User: The target is SUI1 domain-containing protein: MSAIQNLHSFDPFADASKGDELLPGGAEDYIHIRIQQRNGRKTLTTVQGIADDYDKKKLVKAFKKKFACNGTVIEHPEYGEVIQLQGDQRKNICQFLIEIGLAKDDQLKVHGF

The starting antibody Fv, numbered sequentially along each chain, is: VH: QVQLQESGPGLVKPSETLSLTCTVSGFLIDVISWHWVRQAPGKGLEWLGVIDYDEDTEYNTPFTSRLTISVDTSKNQFSLKLSSVTAADTAVYYCARRHYRALDHWGQGTLVTVSS VL: EIVLTQSPDFQSVTPKEKVTITCRASQSVSNYLHWYQQKPDQSPKLLIKHASQSMSGIPSRFSGSGSGTDFTLTINSLEAEDAATYYCQQSLGLSTTFGQGTKLEIK

Modelled complex:
């Protein structure tokens, strides 16, 4: 079951903006990590912007094992494939992506407080 | 931090098979694509081939009959085999990671000399 | 096969001058054109990806532009350490090609 299919008006990308400065690497390099609630109770973490070069299904398998959580890849009409994980995994995701060299600290934007 | 390290014999006899391994540390090998590129002395960069995360390969046309790229996920390594080498295959060989469609991390390169 | 042709092959340049290197693709590669710098006895270093996106840590004097078939790497005020060979690379698909290279030397 996709968690995003159960969220009527909730848009986990509502704070995605072009407010960032135009820097080397640009906004296209940013990986956006957001938190959202499903059915008003359970927390989900979404990871958006990982390059299309990656097998996101295998990345999700690695996340699920490392963080002991459920997860899936969902299709977003605007952002394409987005990783969705159960719980608040924001810190875990950031640490892991930096550890495996997929992202640098300055490429990670954490949202949804 | 991602590191790539080429290894293999520095000297190969003509007609034999050149065999190299790229060891990847600090990254998952089976989630992205990996490339081999070479550079003959005094010459430009020449793309050899790629292996993707599904282990499908694509090779530069001159090498399709001689080149094999493979991956060993248990060792976090991918490899190059180039058969029937000649002196024209003398080059520095590089492995590289594809990230955002570009080659953002390269090994230091290893010189392979083809000589009797 | 997509062929990339760089111009010039070689250029001797005075420090602080503006340098322009071009790369022409035999067919459209959209913006999937990347620039590399290679100094003697070193691995290539990715400078710019997707035609115009500078990599982290690259001096601001380097910029890229273009799309489709015609691309340009510009060094706005050449420094002595910019003496190197520069390559363009297309990655429209999983297969890729490099340009033949442009060698810059300091006068």
């Amino acid at each position: 079951m996709s968690a995003i299919q159960n969220l009527h008006s909730f848009d986990p990308f509502a704070d995605a903006s072009k407010g960032d400065e135009l820097l080397p690497g640009g906004a296209e390099d940013y990986i956006h990590i957001r938190i959202q609630q499903r059915n008003g109770r359970k927390t989900l973490t979404t990871v958006q912007g990982i390059a299309d070069d990656y097998d996101k299904k295998k990345l999700v398998k690695a996340f699920k094992k490392k963080f002991a959580c459920n997860g899936t890849v969902i299709e977003h009409p605007e952002y394409g494939e987005v990783i969705q994980l159960q719980g608040d995994q924001r810190k875990n995701i950031c640490q892991f992506l930096i550890e495996i060299g997929l992202a640098k600290d300055d490429q990670l934007k954490v949202h949804g407080f | 931090q991602v590191q790539l390290q080429e290894s293999g014999p520095g000297l190969v006899k003509p007609s034999e098979t050149l065999s190299l391994t790229c060891t990847v540390s600090g990254f998952l090998i089976d989630v992205i694509s990996w490339h081999w590129v070479r550079q003959a002395p005094g010459k430009g960069l020449e793309w050899l081939g790629v292996i993707d995360y599904d282990e499908d390969t694509e090779y530069n046309t001159p090498f399709t009959s001689r080149l094999t790229i493979s991956v060993d996920t248990s060792k976090n390594q991918f490899s190059l085999k180039l058969s029937s080498v000649t002196a024209a295959d003398t080059a520095v060989y590089y492995c590289a990671r594809r990230h955002y469609r570009a080659l953002d991390h390269w090994g230091q390169g290893t010189l392979v000399t083809v000589s009797s | 096969e997509i062929v990339l042709t760089q111009s010039p092959d070689f250029q001797s340049v005075t420090p602080k001058e503006k340098v322009t290197i071009t790369c022409r693709a035999s067919q459209s590669v959209s913006n999937y054109l990347h620039w590399y710098q290679q100094k003697p006895d070193q691995s290539p270093k990715l400078l710019i990806k997707h035609a115009s996106q500078s990599m982290s840590g690259i001096p601001s004097r380097f910029s890229g532009s273009g799309s489709g078939t015609d691309f340009t790497l510009t060094i706005n005020s050449l420094e002595a350490e910019d003496a190197a060979t520069y390559y363009c690379q297309q990655s429209l698909g999983l297969s890729t090609t490099f340009g033949q290279g442009t060698k810059l030397e300091i006068k």

Model: All structures and binding effects here are computed predictions, untested by experiment.

User: The first trial is VH p.Val31Ile + p.Ile32Val. Val31 touches target Tyr54, Lys58 and Leu59 and shares a backbone hydrogen bond with Asp55; Ile32 rests against target Asp53 and Tyr54. Does the variant outperform the starting design at binding?

Model: No, they are predicted to perform alike, so the starting design stays. Of those contacts, only the one with target Leu59 is lost. Exchanging such similar branched side chains probably changes the surface little.

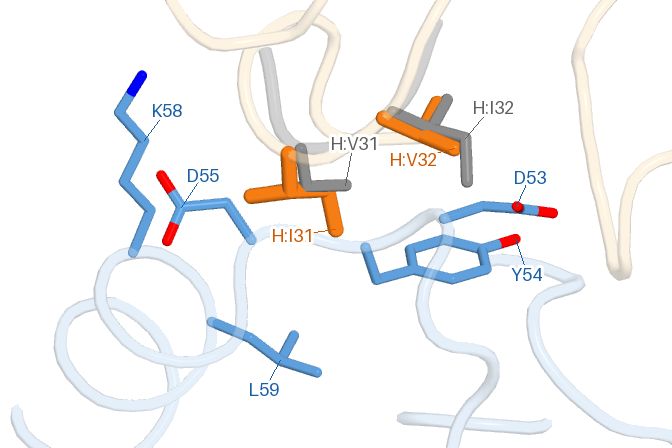
VH p.Val31Ile + p.Ile32Val, with old side chains gray, new ones orange, and target Asp53, Tyr54, Asp55, Lys58 and Leu59 blue. Only one of the repeated predictions is pictured each time, with dashes for its possible hydrogen bonds; the text follows the consensus of the predictions, so the two can differ.

User: VH Leu28 grazes target Leu59 and Ala62, while VH Arg98 in CDR-H3 forms a salt bridge with target Asp53. Gain, loss or no change from p.Leu28Ile + p.Arg98Ser?

Model: A large predicted loss, with no reliable placement of the antibody. Serine cannot replace the salt bridge, which may matter, but the two mutations' effects cannot be separated here.

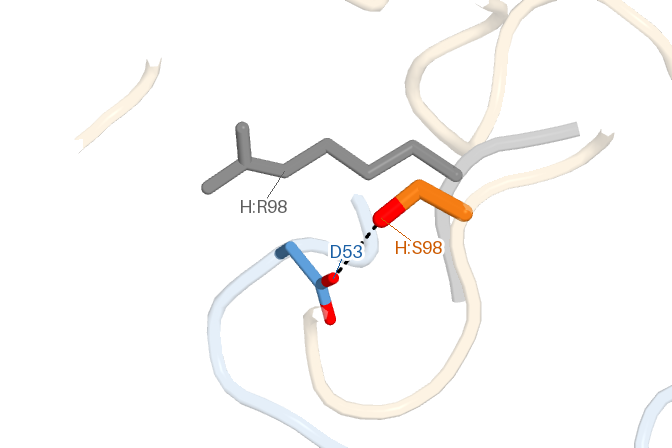
VH p.Arg98Ser with target Asp53.

User: VH Arg101 makes a salt bridge to target Asp52 and a backbone hydrogen bond to target Asp53. Is binding worse or better with p.Arg101Lys?

Model: Neither; predicted binding is about the same, and arginine stays. Lysine keeps the backbone bond but loses the salt bridge, suggesting that this pairing is dispensable, at least while a positive charge remains.

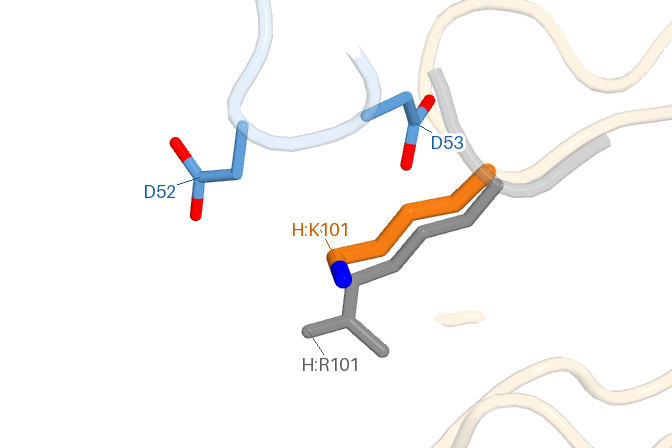
VH p.Arg101Lys with target Asp52 and Asp53.

User: VH p.Val31Ile + p.Arg98Glu changes the valine beside target Tyr54, Lys58 and Leu59, and the arginine paired with target Asp53. Does this variant outperform the best design so far?

Model: No, it is predicted to underperform badly, and its binding position is uncertain. Glutamate would plausibly repel target Asp53, although this trial does not isolate the charge reversal.

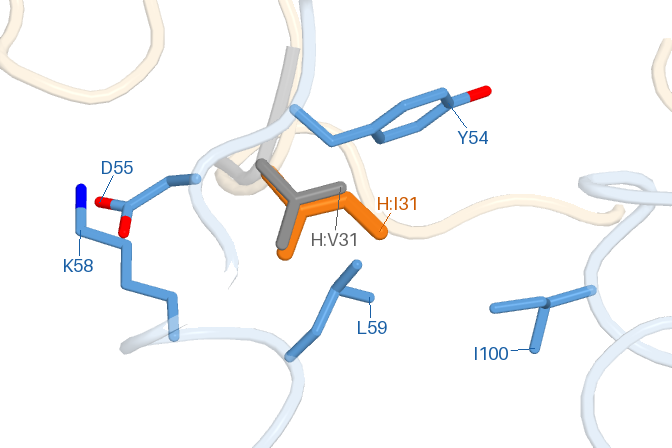
VH p.Val31Ile, superimposed on the earlier design's pose, with target Tyr54, Asp55, Lys58, Leu59 and Ile100.

User: VH Tyr53 in CDR-H2 contacts target Tyr54, Asp55 and Lys58. VH Tyr100 lies against target Asp29 and Ala51 and hydrogen-bonds to Gly49 and Asp53. Gain, loss or no change from p.Tyr53Phe + p.Tyr100Leu?

Model: A large computed loss, with no trustworthy complex to inspect. Both hydroxyls and one aromatic ring disappear, so lost hydrogen bonding or poorer fit could be responsible.

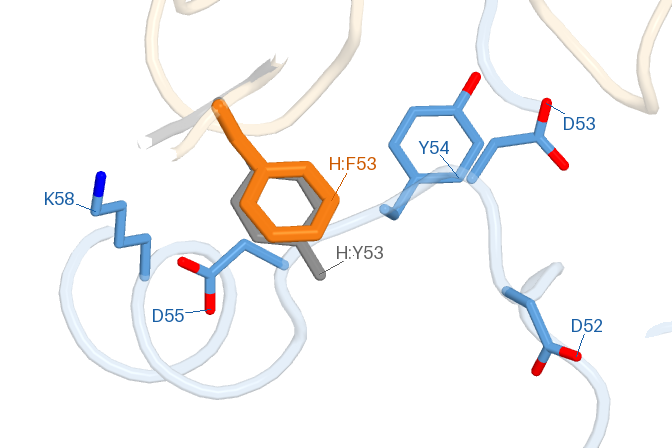
VH p.Tyr53Phe with target Tyr54, Asp55 and Lys58.

User: VH Ser33 only brushes target Asp53, and VH Arg97 hydrogen-bonds to the backbone of target Gly101. Is binding worse or better with p.Ser33Val + p.Arg97Ser?

Model: Worse, by prediction, and the new contacts are unresolved. Serine may be too short to reach target Gly101, or valine may crowd its surroundings.

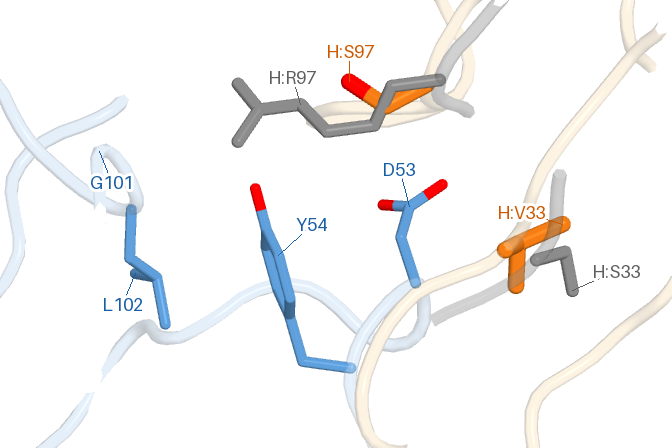
VH p.Ser33Val + p.Arg97Ser with target Asp53, Tyr54, Gly101 and Leu102.

User: VH Leu28, in CDR-H1, makes only glancing contact with target Leu59 and Ala62. Does p.Leu28Pro outperform the best design so far?

Model: No, it is predicted to underperform. Proline settles against target Ile100, so the contacts alone do not explain the loss. Its ring may constrain the loop unfavorably.

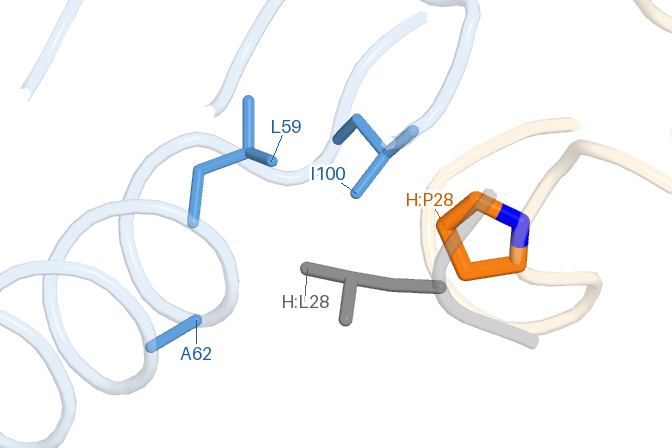
VH p.Leu28Pro with target Leu59, Ala62 and Ile100.

User: VH Val31 sits against target Tyr54, Lys58 and Leu59, its backbone bonded to that of Asp55. Gain, loss or no change from p.Val31Trp?

Model: A predicted gain, making this the best design so far. Tryptophan still touches target Tyr54, Lys58 and Leu59 and also reaches Phe96 and Ile100. The Asp55 bond disappears, VH Phe27 leaves target Ile100, and VH Tyr53 loses target Tyr54 and Lys58. Covering more of this largely hydrophobic, helical surface apparently outweighs those losses.

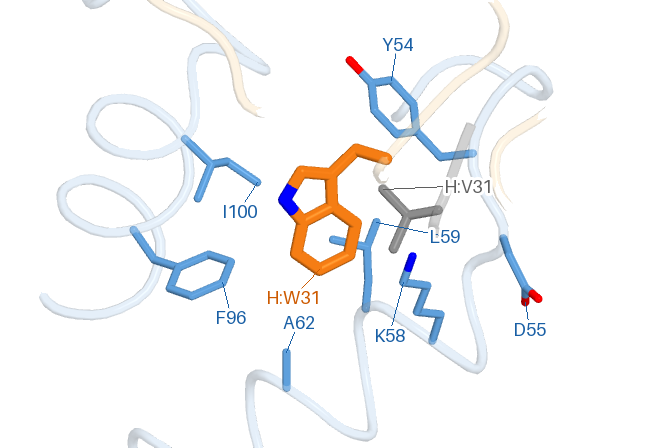
VH p.Val31Trp with target Tyr54, Lys58, Leu59, Phe96 and Ile100.

User: VH Leu28 now skims target Ile100, and the backbone of VH Asp30 hydrogen-bonds to target Lys58. Is binding worse or better with p.Leu28Trp + p.Asp30Glu?

Model: Better in the prediction, and both mutations carry forward. Trp28 lies against target Glu99 and Ile100, with a backbone-to-backbone bond to Ile100, while Glu30 keeps the Lys58 bond. VH Tyr53 regains target Tyr54, and VH His99 loses a bond to the backbone of target Leu102. The broader aromatic surface plausibly helps, but neither mutation can be credited alone.

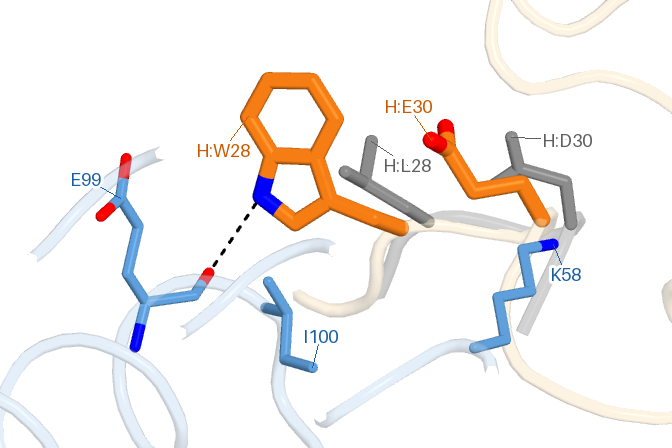
VH p.Leu28Trp + p.Asp30Glu with target Lys58, Glu99 and Ile100.

User: VH Trp28 contacts target Glu99 and Ile100. VH Tyr100 touches target Ala51 and hydrogen-bonds to Asp29, Gly49 and Asp53. Does p.Trp28Tyr + p.Tyr100Leu outperform the best design so far?

Model: No, it falls far short in predicted binding and has no dependable pose. Both side chains shrink, and leucine lacks a hydroxyl for bonding to the target's backbone. Either change could contribute.

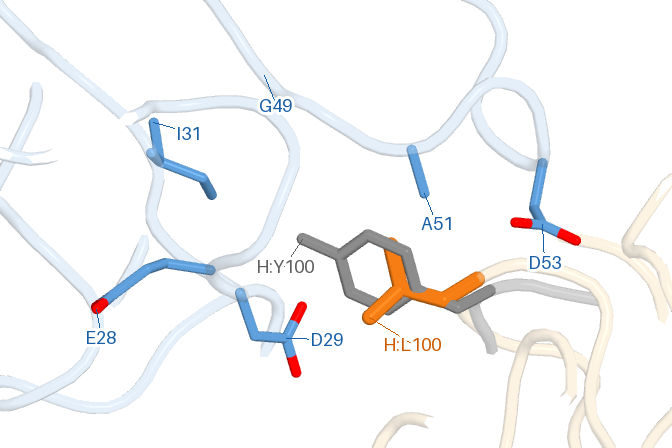
VH p.Tyr100Leu with target Asp29, Gly49, Ala51 and Asp53.

User: VH Gly26 lies just within reach of target Ile100 and Gly101. Gain, loss or no change from p.Gly26Val?

Model: A large predicted loss. Valine makes the same faint contacts, so they offer no explanation. Glycine allows backbone angles that valine disfavors, and CDR-H1 may need those to position its aromatic residues.

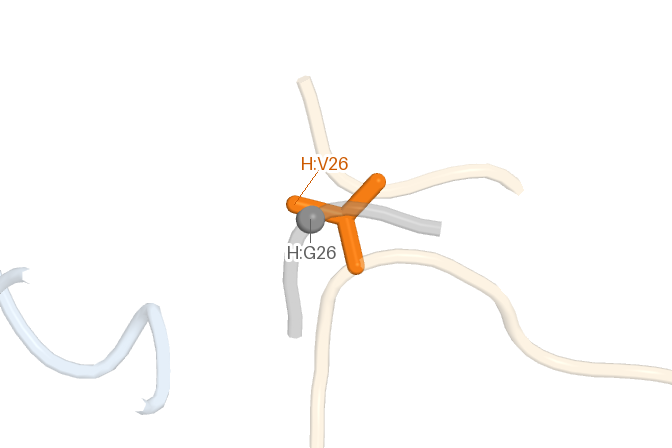
A close-up of VH p.Gly26Val.

User: VH Arg98 still forms its salt bridge with target Asp53. Is binding worse or better with p.Arg98Tyr alone?

Model: Far worse, as modeled, with no convincing bound arrangement. This isolates position 98. Tyrosine, like the earlier serine and glutamate, lacks a positive charge, so losing the pairing with target Asp53 is a likely common factor.

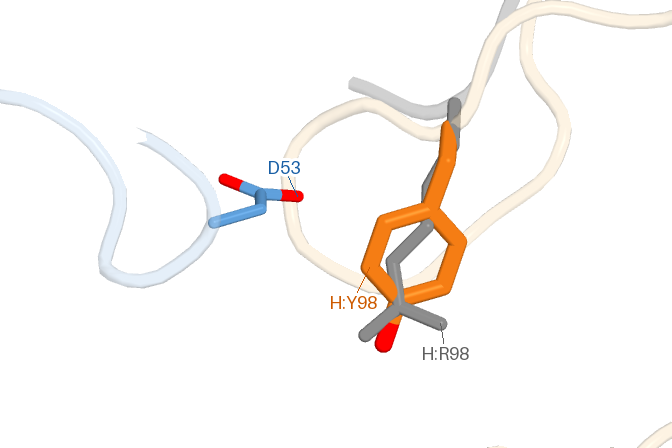
VH p.Arg98Tyr with target Asp53.

User: VH Phe27 touches target Tyr54, Gly101 and Leu102, while VH Trp31 spans target Tyr54, Lys58, Leu59, Ala62, Phe96 and Ile100. Does p.Phe27Val + p.Trp31Asn outperform the best design so far?

Model: No, it is expected to underperform by a wide margin, and cannot be placed reliably. Replacing both aromatics with smaller residues, one polar, probably leaves the hydrophobic patch poorly covered.

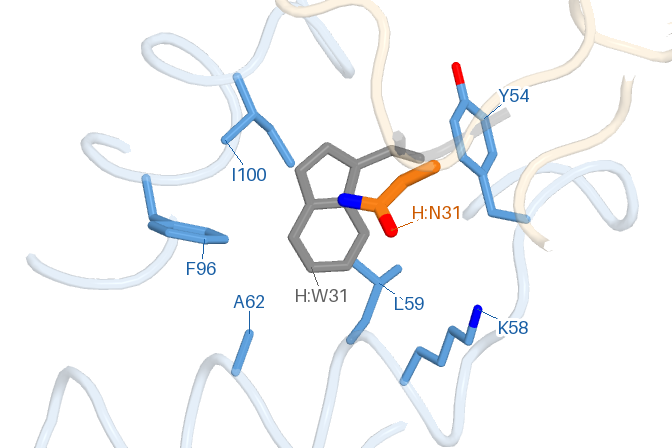
VH p.Trp31Asn with target Tyr54, Lys58, Leu59, Ala62, Phe96 and Ile100.

User: VH His99, in CDR-H3, rests against target Tyr54 and hydrogen-bonds to it. Gain, loss or no change from p.His99Gln?

Model: A computed gain, so Gln99 joins the best design so far. It makes the same contacts, leaving the reason unclear. Its flexible amide may offer better hydrogen-bond geometry than the histidine ring.

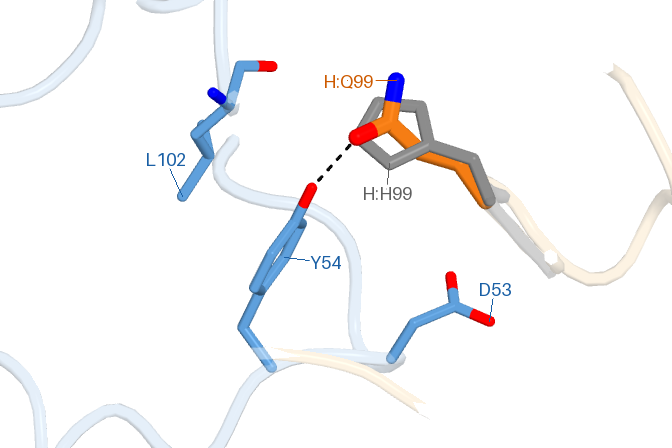
VH p.His99Gln with target Asp53, Tyr54 and Leu102.

User: VH Phe27 now meets target Tyr54 and Gly101, and VH Tyr53 meets target Tyr54 and Asp55. Is binding worse or better with p.Phe27Tyr + p.Tyr53Gly?

Model: Much worse in the prediction. Tyr27 adds a hydrogen bond to target Tyr54 and contact with Leu102, and VH Asp54 gains a salt bridge to target Lys58, but Gly53 merely grazes that lysine. Losing the ring at 53, or accommodating a hydroxyl at 27, may cost more than the new bonds return.

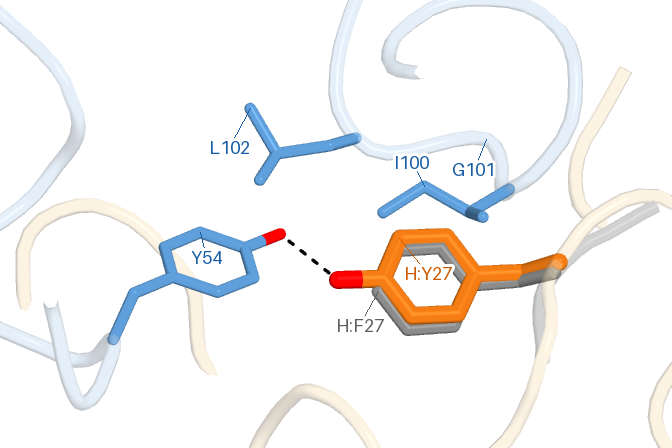
VH p.Phe27Tyr with target Tyr54, Ile100, Gly101 and Leu102.

User: VH Trp31 covers the patch around target Leu59 and Phe96. VH Tyr100 touches target Ala51, and its backbone bonds to Asp53. Does p.Trp31Thr + p.Tyr100Phe outperform the best design so far?

Model: No, predicted binding is far poorer, and the pose is uncertain. Threonine seems too small to span that patch, though losing the tyrosine hydroxyl may also matter.

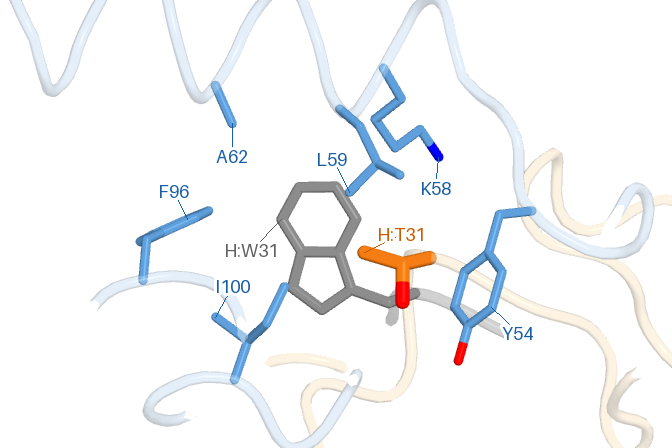
VH p.Trp31Thr with target Tyr54, Lys58, Leu59, Ala62, Phe96 and Ile100.

User: VH Tyr53 lies against target Tyr54 and Asp55, while VH Arg97 now scarcely reaches target Gly101. Gain, loss or no change from p.Tyr53Ile + p.Arg97His?

Model: A predicted loss. Ile53 retains only target Asp55, His97 has no consistent contact, and VH Trp31 loses target Tyr54. Meanwhile, VH Phe27 gains target Leu102, VH Trp28 bonds to the backbone of target Glu99, and VH Asp54 no longer lies near the like-charged target Asp55. Looser packing around target Tyr54 may outweigh these benefits, with either mutation contributing.

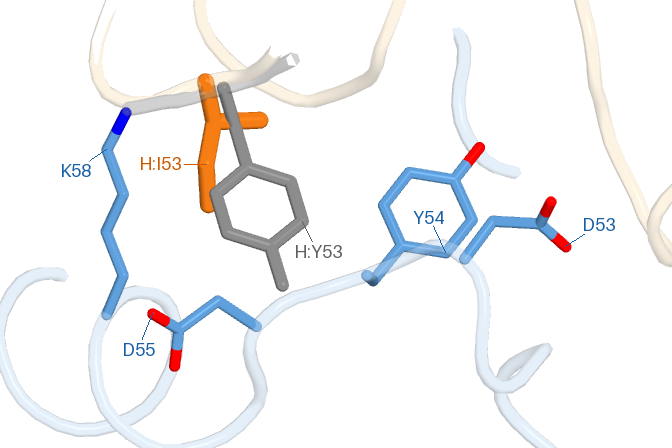
VH p.Tyr53Ile with target Asp53, Tyr54, Asp55 and Lys58.

User: Which design is best overall?

Model: It is VH p.Leu28Trp + p.Asp30Glu + p.Val31Trp + p.His99Gln, with VL unchanged: VH: QVQLQESGPGLVKPSETLSLTCTVSGFWIEWISWHWVRQAPGKGLEWLGVIDYDEDTEYNTPFTSRLTISVDTSKNQFSLKLSSVTAADTAVYYCARRQYRALDHWGQGTLVTVSS VL: EIVLTQSPDFQSVTPKEKVTITCRASQSVSNYLHWYQQKPDQSPKLLIKHASQSMSGIPSRFSGSGSGTDFTLTINSLEAEDAATYYCQQSLGLSTTFGQGTKLEIK

It is predicted to bind far better than the start, with moderate confidence in the modeled interface.

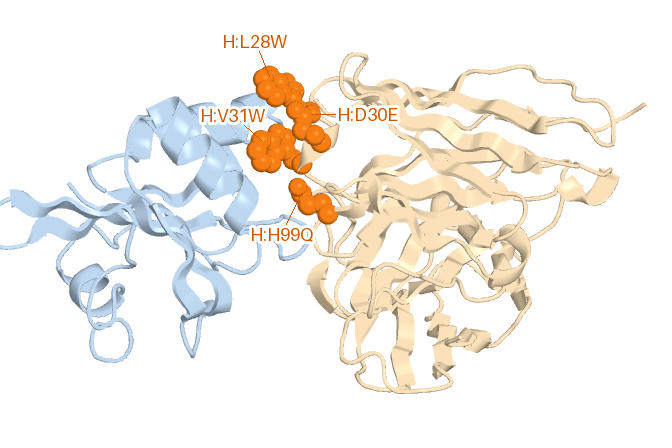
The final complex, with the target pale blue, the antibody pale orange and the mutated side chains as orange spheres.

User: What does this target want from a binder?

Model: The predictions favor large aromatics in CDR-H1 against the target's hydrophobic helical surface. The clearest case is VH Trp31, which reaches target Leu59, Phe96 and Ile100. VH Trp28 extends the coverage to target Glu99, though its benefit appears only together with VH Glu30. Target Tyr54 is surrounded by VH Phe27, Trp31, Ile32, Tyr53 and Gln99, with glutamine preferred to histidine as its hydrogen-bond partner.

At the target's acidic loops, the predictions favor positive charge, above all VH Arg98 opposite target Asp53. VH Arg101 pairs with target Asp52, but lysine does about as well there. VL Lys49 pairs with target Asp29, a contact no trial probes.

They disfavor replacing VH Arg98, or putting valine at VH 26 or proline at VH 28, where loop shape probably matters. Small polar residues at VH 31 and changes to VH Phe27, Tyr53, Arg97 or Tyr100 also accompany predicted losses, but only in paired mutations, so those warnings are less certain.